Researcher: The target is a putative pterin-4-alpha-carbinolamine dehydratase: MPRLSEAEIAEQLAQRPDWSLENNEIVRTFRLANFPAAIAFVTHVAFLAEAAGHHPDIDIRYNRVRLALTTHDAGGLTEKDFALAAAIDEIMG

The starting nanobody, numbered sequentially along its chain, is: QVQLVESGGGLVQAEGSLRLSCLVSGDYFDDDPQGWYRQAPGKQREFVARIISESNILYADSVRGRFTISKDNSKKTLYLQMGSLQPEDTAVYYCRLAASLVYWGQGTQVTVSS

Predicted structure:
């Protein structure tokens, strides 16, 4: 999967504006109603990630879940990162 | 639950300025993404701007340099300062909050006459 250019990243982020570019990663923090809801959300993310063969870094702080996506083998962002971000956004509706 | 109420829309001449406000009430966090979208007749709703913090702002290319998004957490109000307005900016403007759910306001009409 080829690394995206800066222009391609900008275009992708305009379609997914709740995500932010941070140090060659795209990041979004989700706030859930409570801890069980946060764990359920992470479980859903885990199924999506496994099906895609692409996995985010996941940080859970009570009801807040920070997801960070990058493609390490490419040294940056690829279409895999944005495709998974899109699938994750659909959980939230 | 969260409610969003836009205000500040209206009719303005080309090259004019307008400031939109969105009062956000209910349970949300200061760093939940807040933003503005717009929809012109017969077109899809499109992204305008989003703020997470003063150091984390994103603009659509079509408005960069002309529009400024900001918020006042103490007043629970999101703003959009629109400058150098053109007829193609005519649309219904919606505020949006991405909290535990995604919330939308009912919209405010902005009409830019030539």

Modeller: All structures and binding effects here come from computation rather than measurement.

Researcher: What does R50F do in the binder's CDR2?

Modeller: Computed binding goes down sharply. R50 hydrogen-bonds to target S20 and the backbone of target P17 and W19, while resting against P17. Phenylalanine's side chain cannot make those bonds, which probably explains why the variant has no reliable pose.

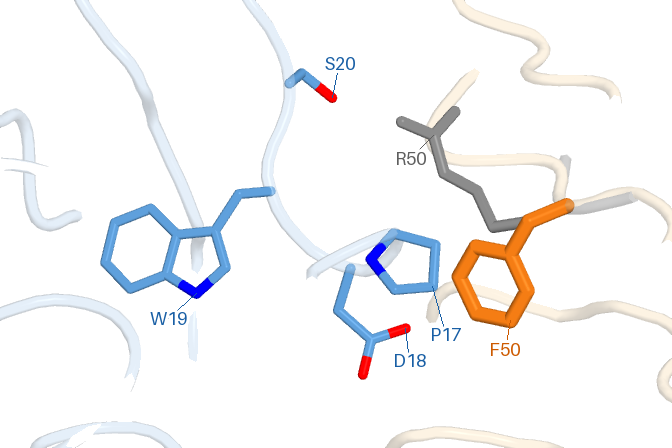
R50F is overlaid on the earlier pose beside target P17, D18, W19 and S20, with the old side chain gray, the new one orange and the target blue. The close-ups each come from a single predicted structure, whose polar contacts are dashed; the text follows the consensus of the predictions, so the two can differ.

Researcher: And R96P, in CDR3?

Modeller: It is a large predicted loss. The salt bridge from R96 to target D18 is gone, and no convincing binding mode emerges. The missing charge is a likely cause, though proline may also distort the backbone.

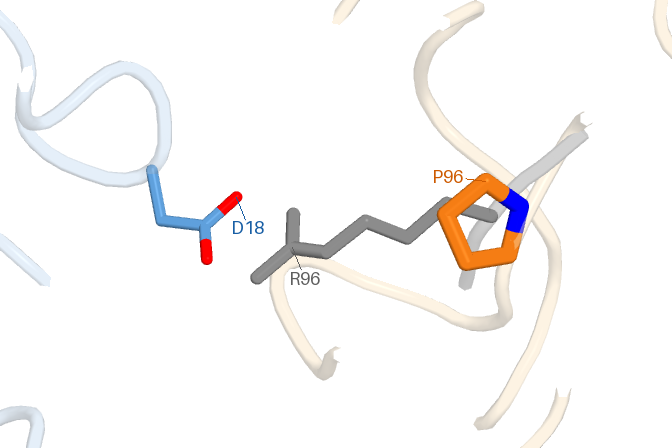
R96P is laid onto the earlier pose near target D18.

Researcher: What about L101Y, further along CDR3?

Modeller: Predicted affinity is about the same. Leucine only grazes target M92 and tyrosine finds no lasting contact, so little seems to be at stake. The starting design remains the running best.

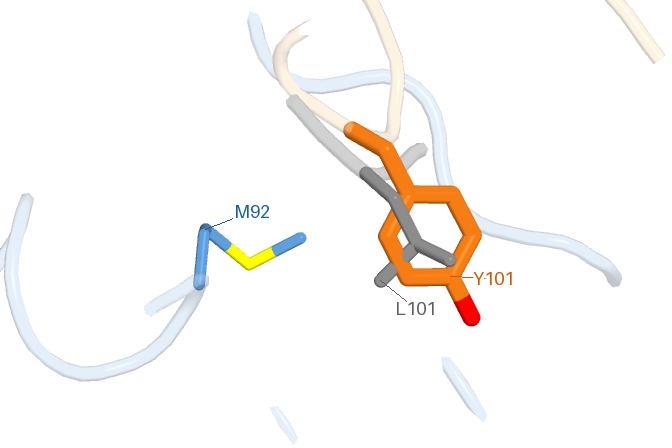
L101Y is shown with target M92.

Researcher: How does Y28R fare in CDR1?

Modeller: The predicted effect is positive, and this becomes the running best. Tyrosine has no stable contact, and arginine merely brushes target R31, but neighbouring binder D27 gains a salt bridge to that residue. The benefit may therefore be indirect, through a shift in the loop.

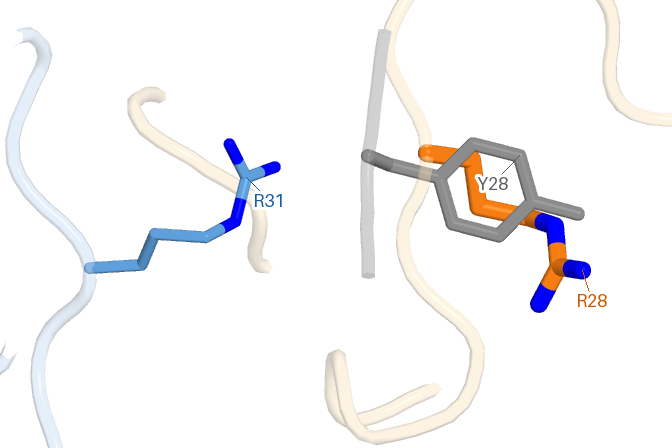
Y28R is shown with target R31.

Researcher: What does F29E do next door?

Modeller: Computed binding goes up greatly, and F29E joins Y28R in the running best. Phenylalanine lies against target R31. Glutamate keeps that packing and adds salt bridges to target R31 and R64, so an acid appears to suit this basic patch much better than a ring.

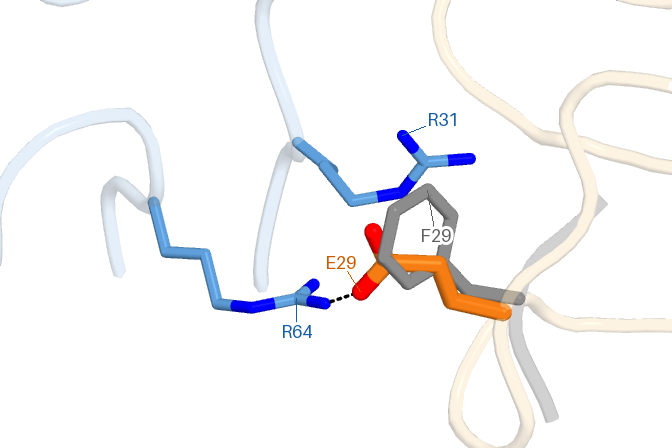
F29E appears with target R31 and R64.

Researcher: And A99Q, in CDR3?

Modeller: The predicted effect is neutral, so it is not kept. Alanine skims target R31, whereas glutamine packs against it and makes a backbone hydrogen bond to target R28. Binder D27 and S100 also gain hydrogen bonds to target R31. However, binder P33 and F47 lose their packing against target D18 and A14, respectively, which may offset the gains.

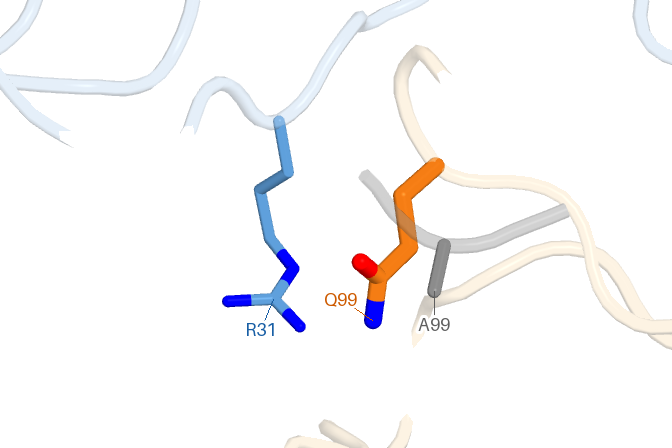
A99Q is shown with target R31.

Researcher: What happens with R96H?

Modeller: Predicted affinity is far lower, and the pose becomes uncertain. Histidine is shorter than arginine and mostly uncharged, so it probably cannot replace the salt bridge to target D18.

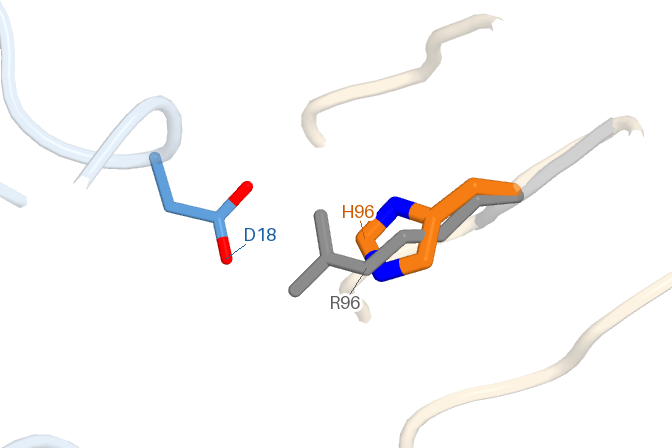
R96H is overlaid on the earlier pose beside target D18.

Researcher: How about A98E, in the same loop?

Modeller: It makes a much poorer predicted binder. Alanine lightly touches target D18 and R28. Glutamate forms a salt bridge with the arginine but sits near the aspartate, while binder R96 ends up close to target R28. Binder S100 gains packing, but P33, F47 and L58 each lose some. Like-charge repulsion and crowding plausibly outweigh the new bridge.

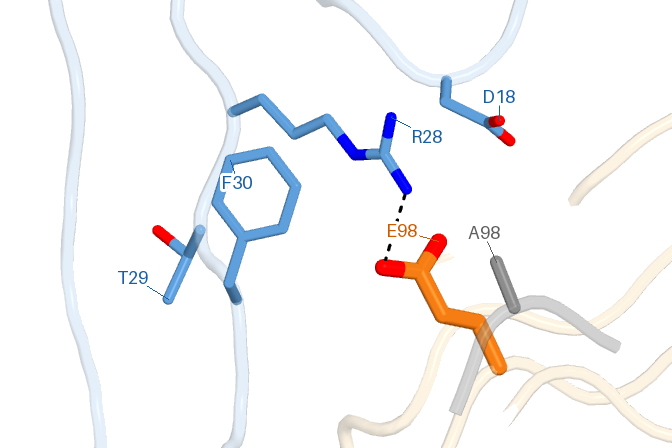
A98E is shown with target D18, R28, T29 and F30.

Researcher: What does N56K do in CDR2?

Modeller: Computed binding goes down. Asparagine's hydrogen bond to target S20 is exchanged for a salt bridge to target E22. The short polar contact may be worth more than a charge pair made by a flexible lysine.

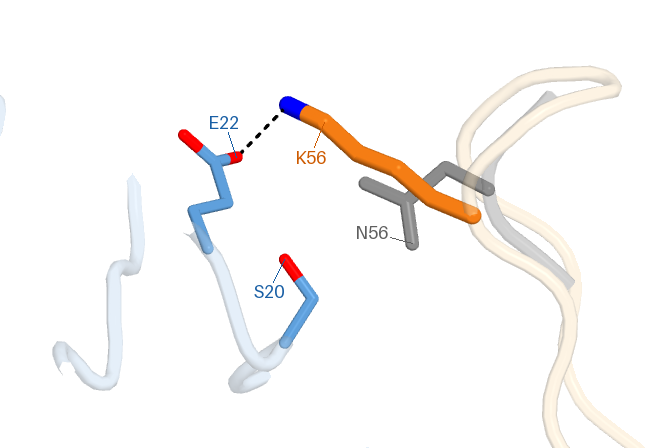
N56K appears with target S20 and E22.

Researcher: And N56T+L58G+A99E, across CDR2 and CDR3?

Modeller: Together they give a large predicted loss. Threonine touches target S20 without the hydrogen bond, and glycine gives up leucine's packing against target L13 and P17. Glutamate packs against target R31 and makes a backbone hydrogen bond to target R28, as glutamine does there. The CDR2 losses are plausible causes, but no substitution is isolated.

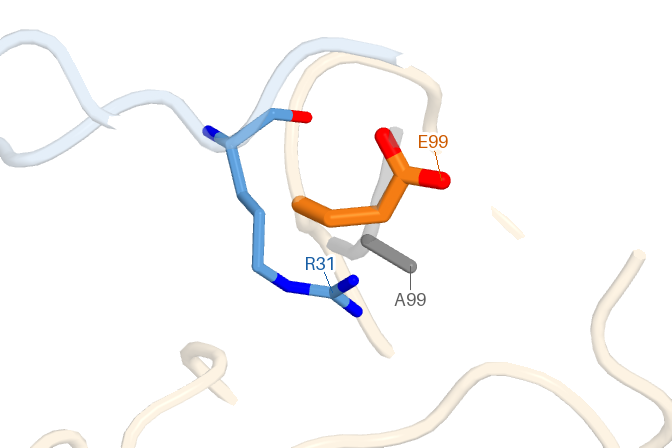
A99E from this variant is shown with target R31.

Researcher: What about R96G?

Modeller: The predicted effect is strongly negative, with no dependable pose. Glycine has no side chain to reach target D18. Three very different replacements now share this result, pointing to the loss of arginine itself.

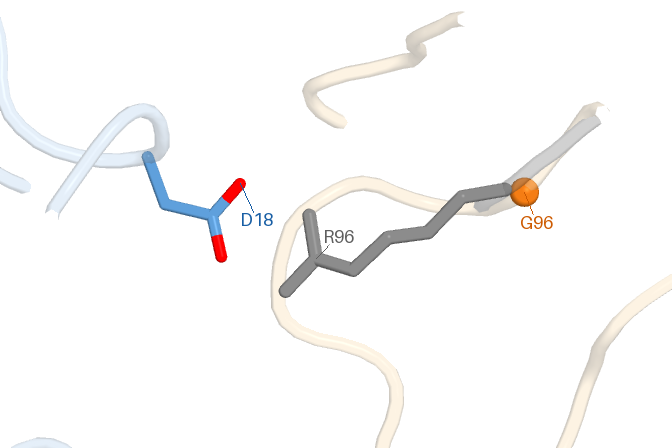
R96G is laid onto the earlier pose near target D18.

Researcher: How does D32Y fare in CDR1?

Modeller: Predicted affinity is much lower. Aspartate forms a salt bridge with target R31, while tyrosine packs against that residue and hydrogen-bonds to its backbone. The bridges from binder E29 to target R31 and binder D31 to target R64 also disappear, suggesting that the bulky, neutral ring disrupts the wider charge network.

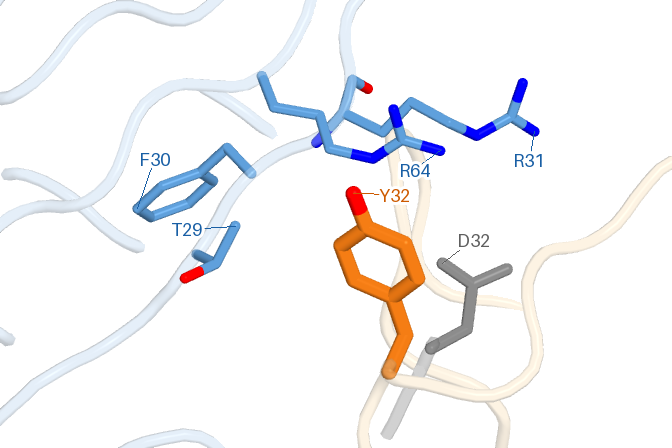
D32Y is shown with target T29, F30, R31 and R64.

Researcher: And L101M, in CDR3?

Modeller: Computed binding is essentially unchanged, and leucine stays. Like tyrosine, methionine drops the faint contact with target M92 at no apparent cost.

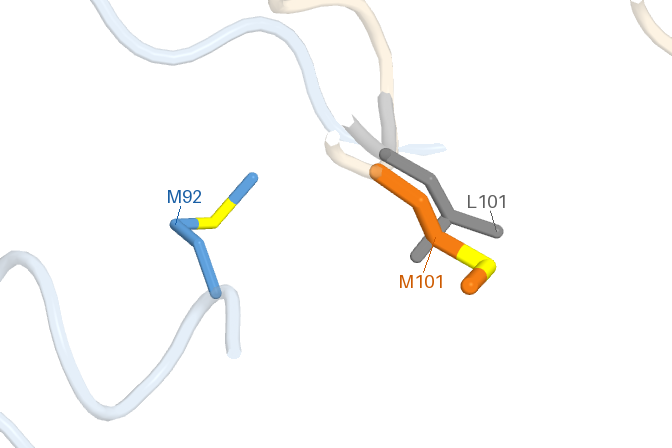
L101M appears with target M92.

Researcher: What does P33I+N56D+A99Q do, with one substitution in each CDR?

Modeller: It gives a large predicted gain and becomes the running best. Isoleucine keeps proline's packing against target D18 and also reaches target R28. Aspartate preserves the hydrogen bond to target S20, although it lies near the like-charged target E22. Glutamine again engages target R28 and R31, and binder D27 and S100 gain hydrogen bonds to target R31. Packing against target L13 and A14 is lost.

Since A99Q alone is neutral, the gain presumably needs at least one of the other substitutions, but their shares cannot be separated.

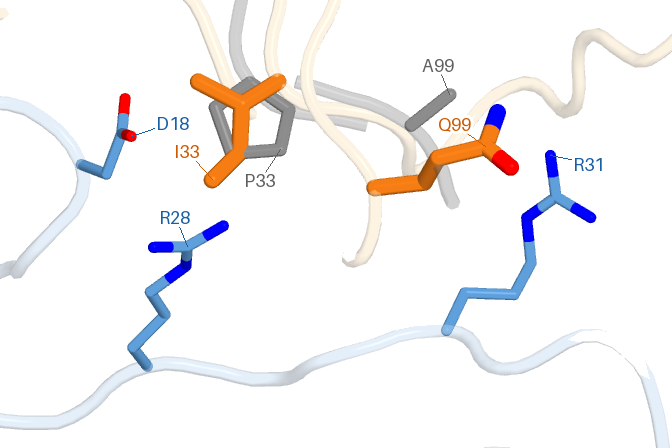
A99Q and P33I are shown with target D18, R28 and R31.

Researcher: What about D27L, in CDR1?

Modeller: Computed binding goes down steeply. Aspartate holds target R31 through a salt bridge and a backbone hydrogen bond, whereas leucine hardly reaches it. Binder E29 also loses its bridge to that arginine, and binder I33 and L101 lose packing against target R28 and M92, respectively. This acid seems to help position its surroundings.

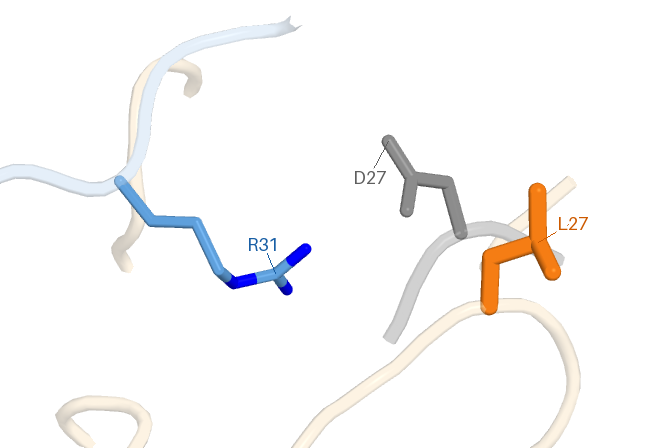
D27L is shown with target R31.

Researcher: And D27I+L58K+S100G, across all three loops?

Modeller: The variant is a poorer predicted binder. Isoleucine trades aspartate's bonds to target R31 for a glancing touch. Lysine keeps the packing against target P17 and adds hydrogen bonds to the backbone of target L13 and W19. Glycine retains the backbone pairing with target R31 but loses serine's other hydrogen bond and its contact with target M92. Binder Q99 also loses its bond to target R28. The decline is smaller than with D27L, so lysine may compensate, though nothing isolates it.

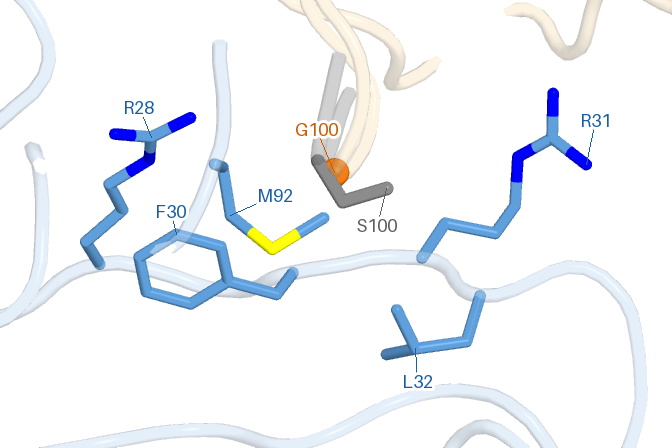
S100G from this variant is shown with target R28, F30, R31, L32 and M92.

Researcher: How does D56H+L58Y+A98I fare, in CDR2 and CDR3?

Modeller: The predicted effect is strongly negative. Larger side chains replace the aspartate bonded to target S20, the leucine against target P17 and the alanine beside target D18 and R28. Crowding is possible, but without a trustworthy pose the contacts cannot explain the result.

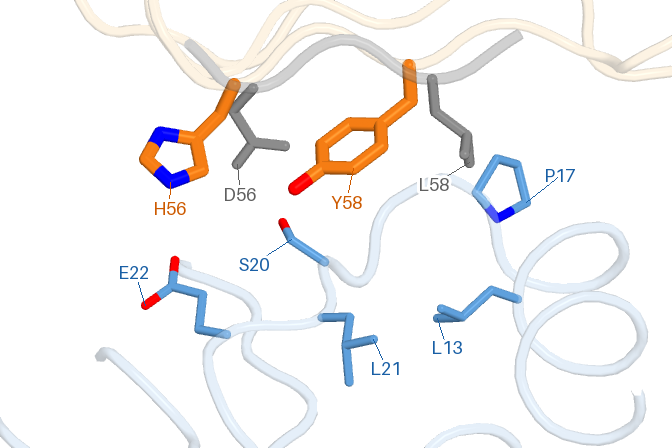
L58Y and D56H are shown with target L13, P17, S20, L21 and E22.

Researcher: Which design is best overall?

Modeller: The one carrying Y28R+F29E+P33I+N56D+A99Q is a far better predicted binder than the start, with a confidently modelled interface. Its sequence is: QVQLVESGGGLVQAEGSLRLSCLVSGDREDDDIQGWYRQAPGKQREFVARIISESDILYADSVRGRFTISKDNSKKTLYLQMGSLQPEDTAVYYCRLAQSLVYWGQGTQVTVSS

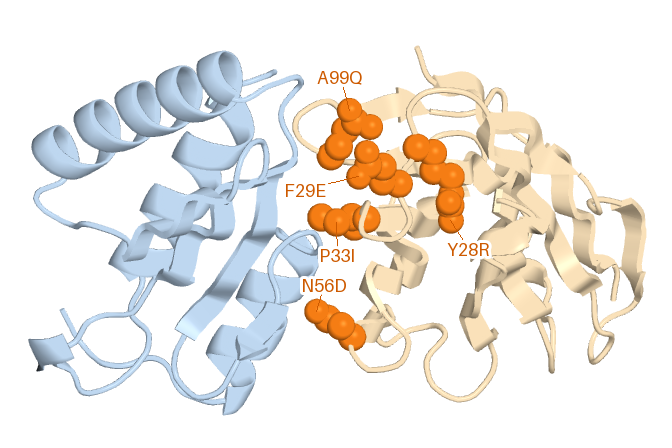
The final complex has the target in pale blue, the binder in pale orange and the side chains that differ from the start as orange spheres.

Researcher: What does this target want from a binder?

Modeller: The predictions favor an acidic CDR1, with binder D27, E29, D31 and D32 facing target R31 and R64. They also favor two binder arginines as anchors: R50 for hydrogen bonds to target P17, W19 and S20, and R96 for pairing with target D18. Arginine at binder position 28 helps too, perhaps indirectly.

Around these, the favored binder has a short hydrogen-bonding side chain at 56, packing from I33, F47 and L58, a small residue at 98, and Q99 and S100 along target R31. Binder position 101 tolerates both replacements tried.

The predictions argue against replacing either anchor, swapping the binder's acids at 27 or 32 for hydrophobic or aromatic residues, or placing glutamate at 98 beside target D18. A new salt bridge appears to help when it preserves the contacts already there.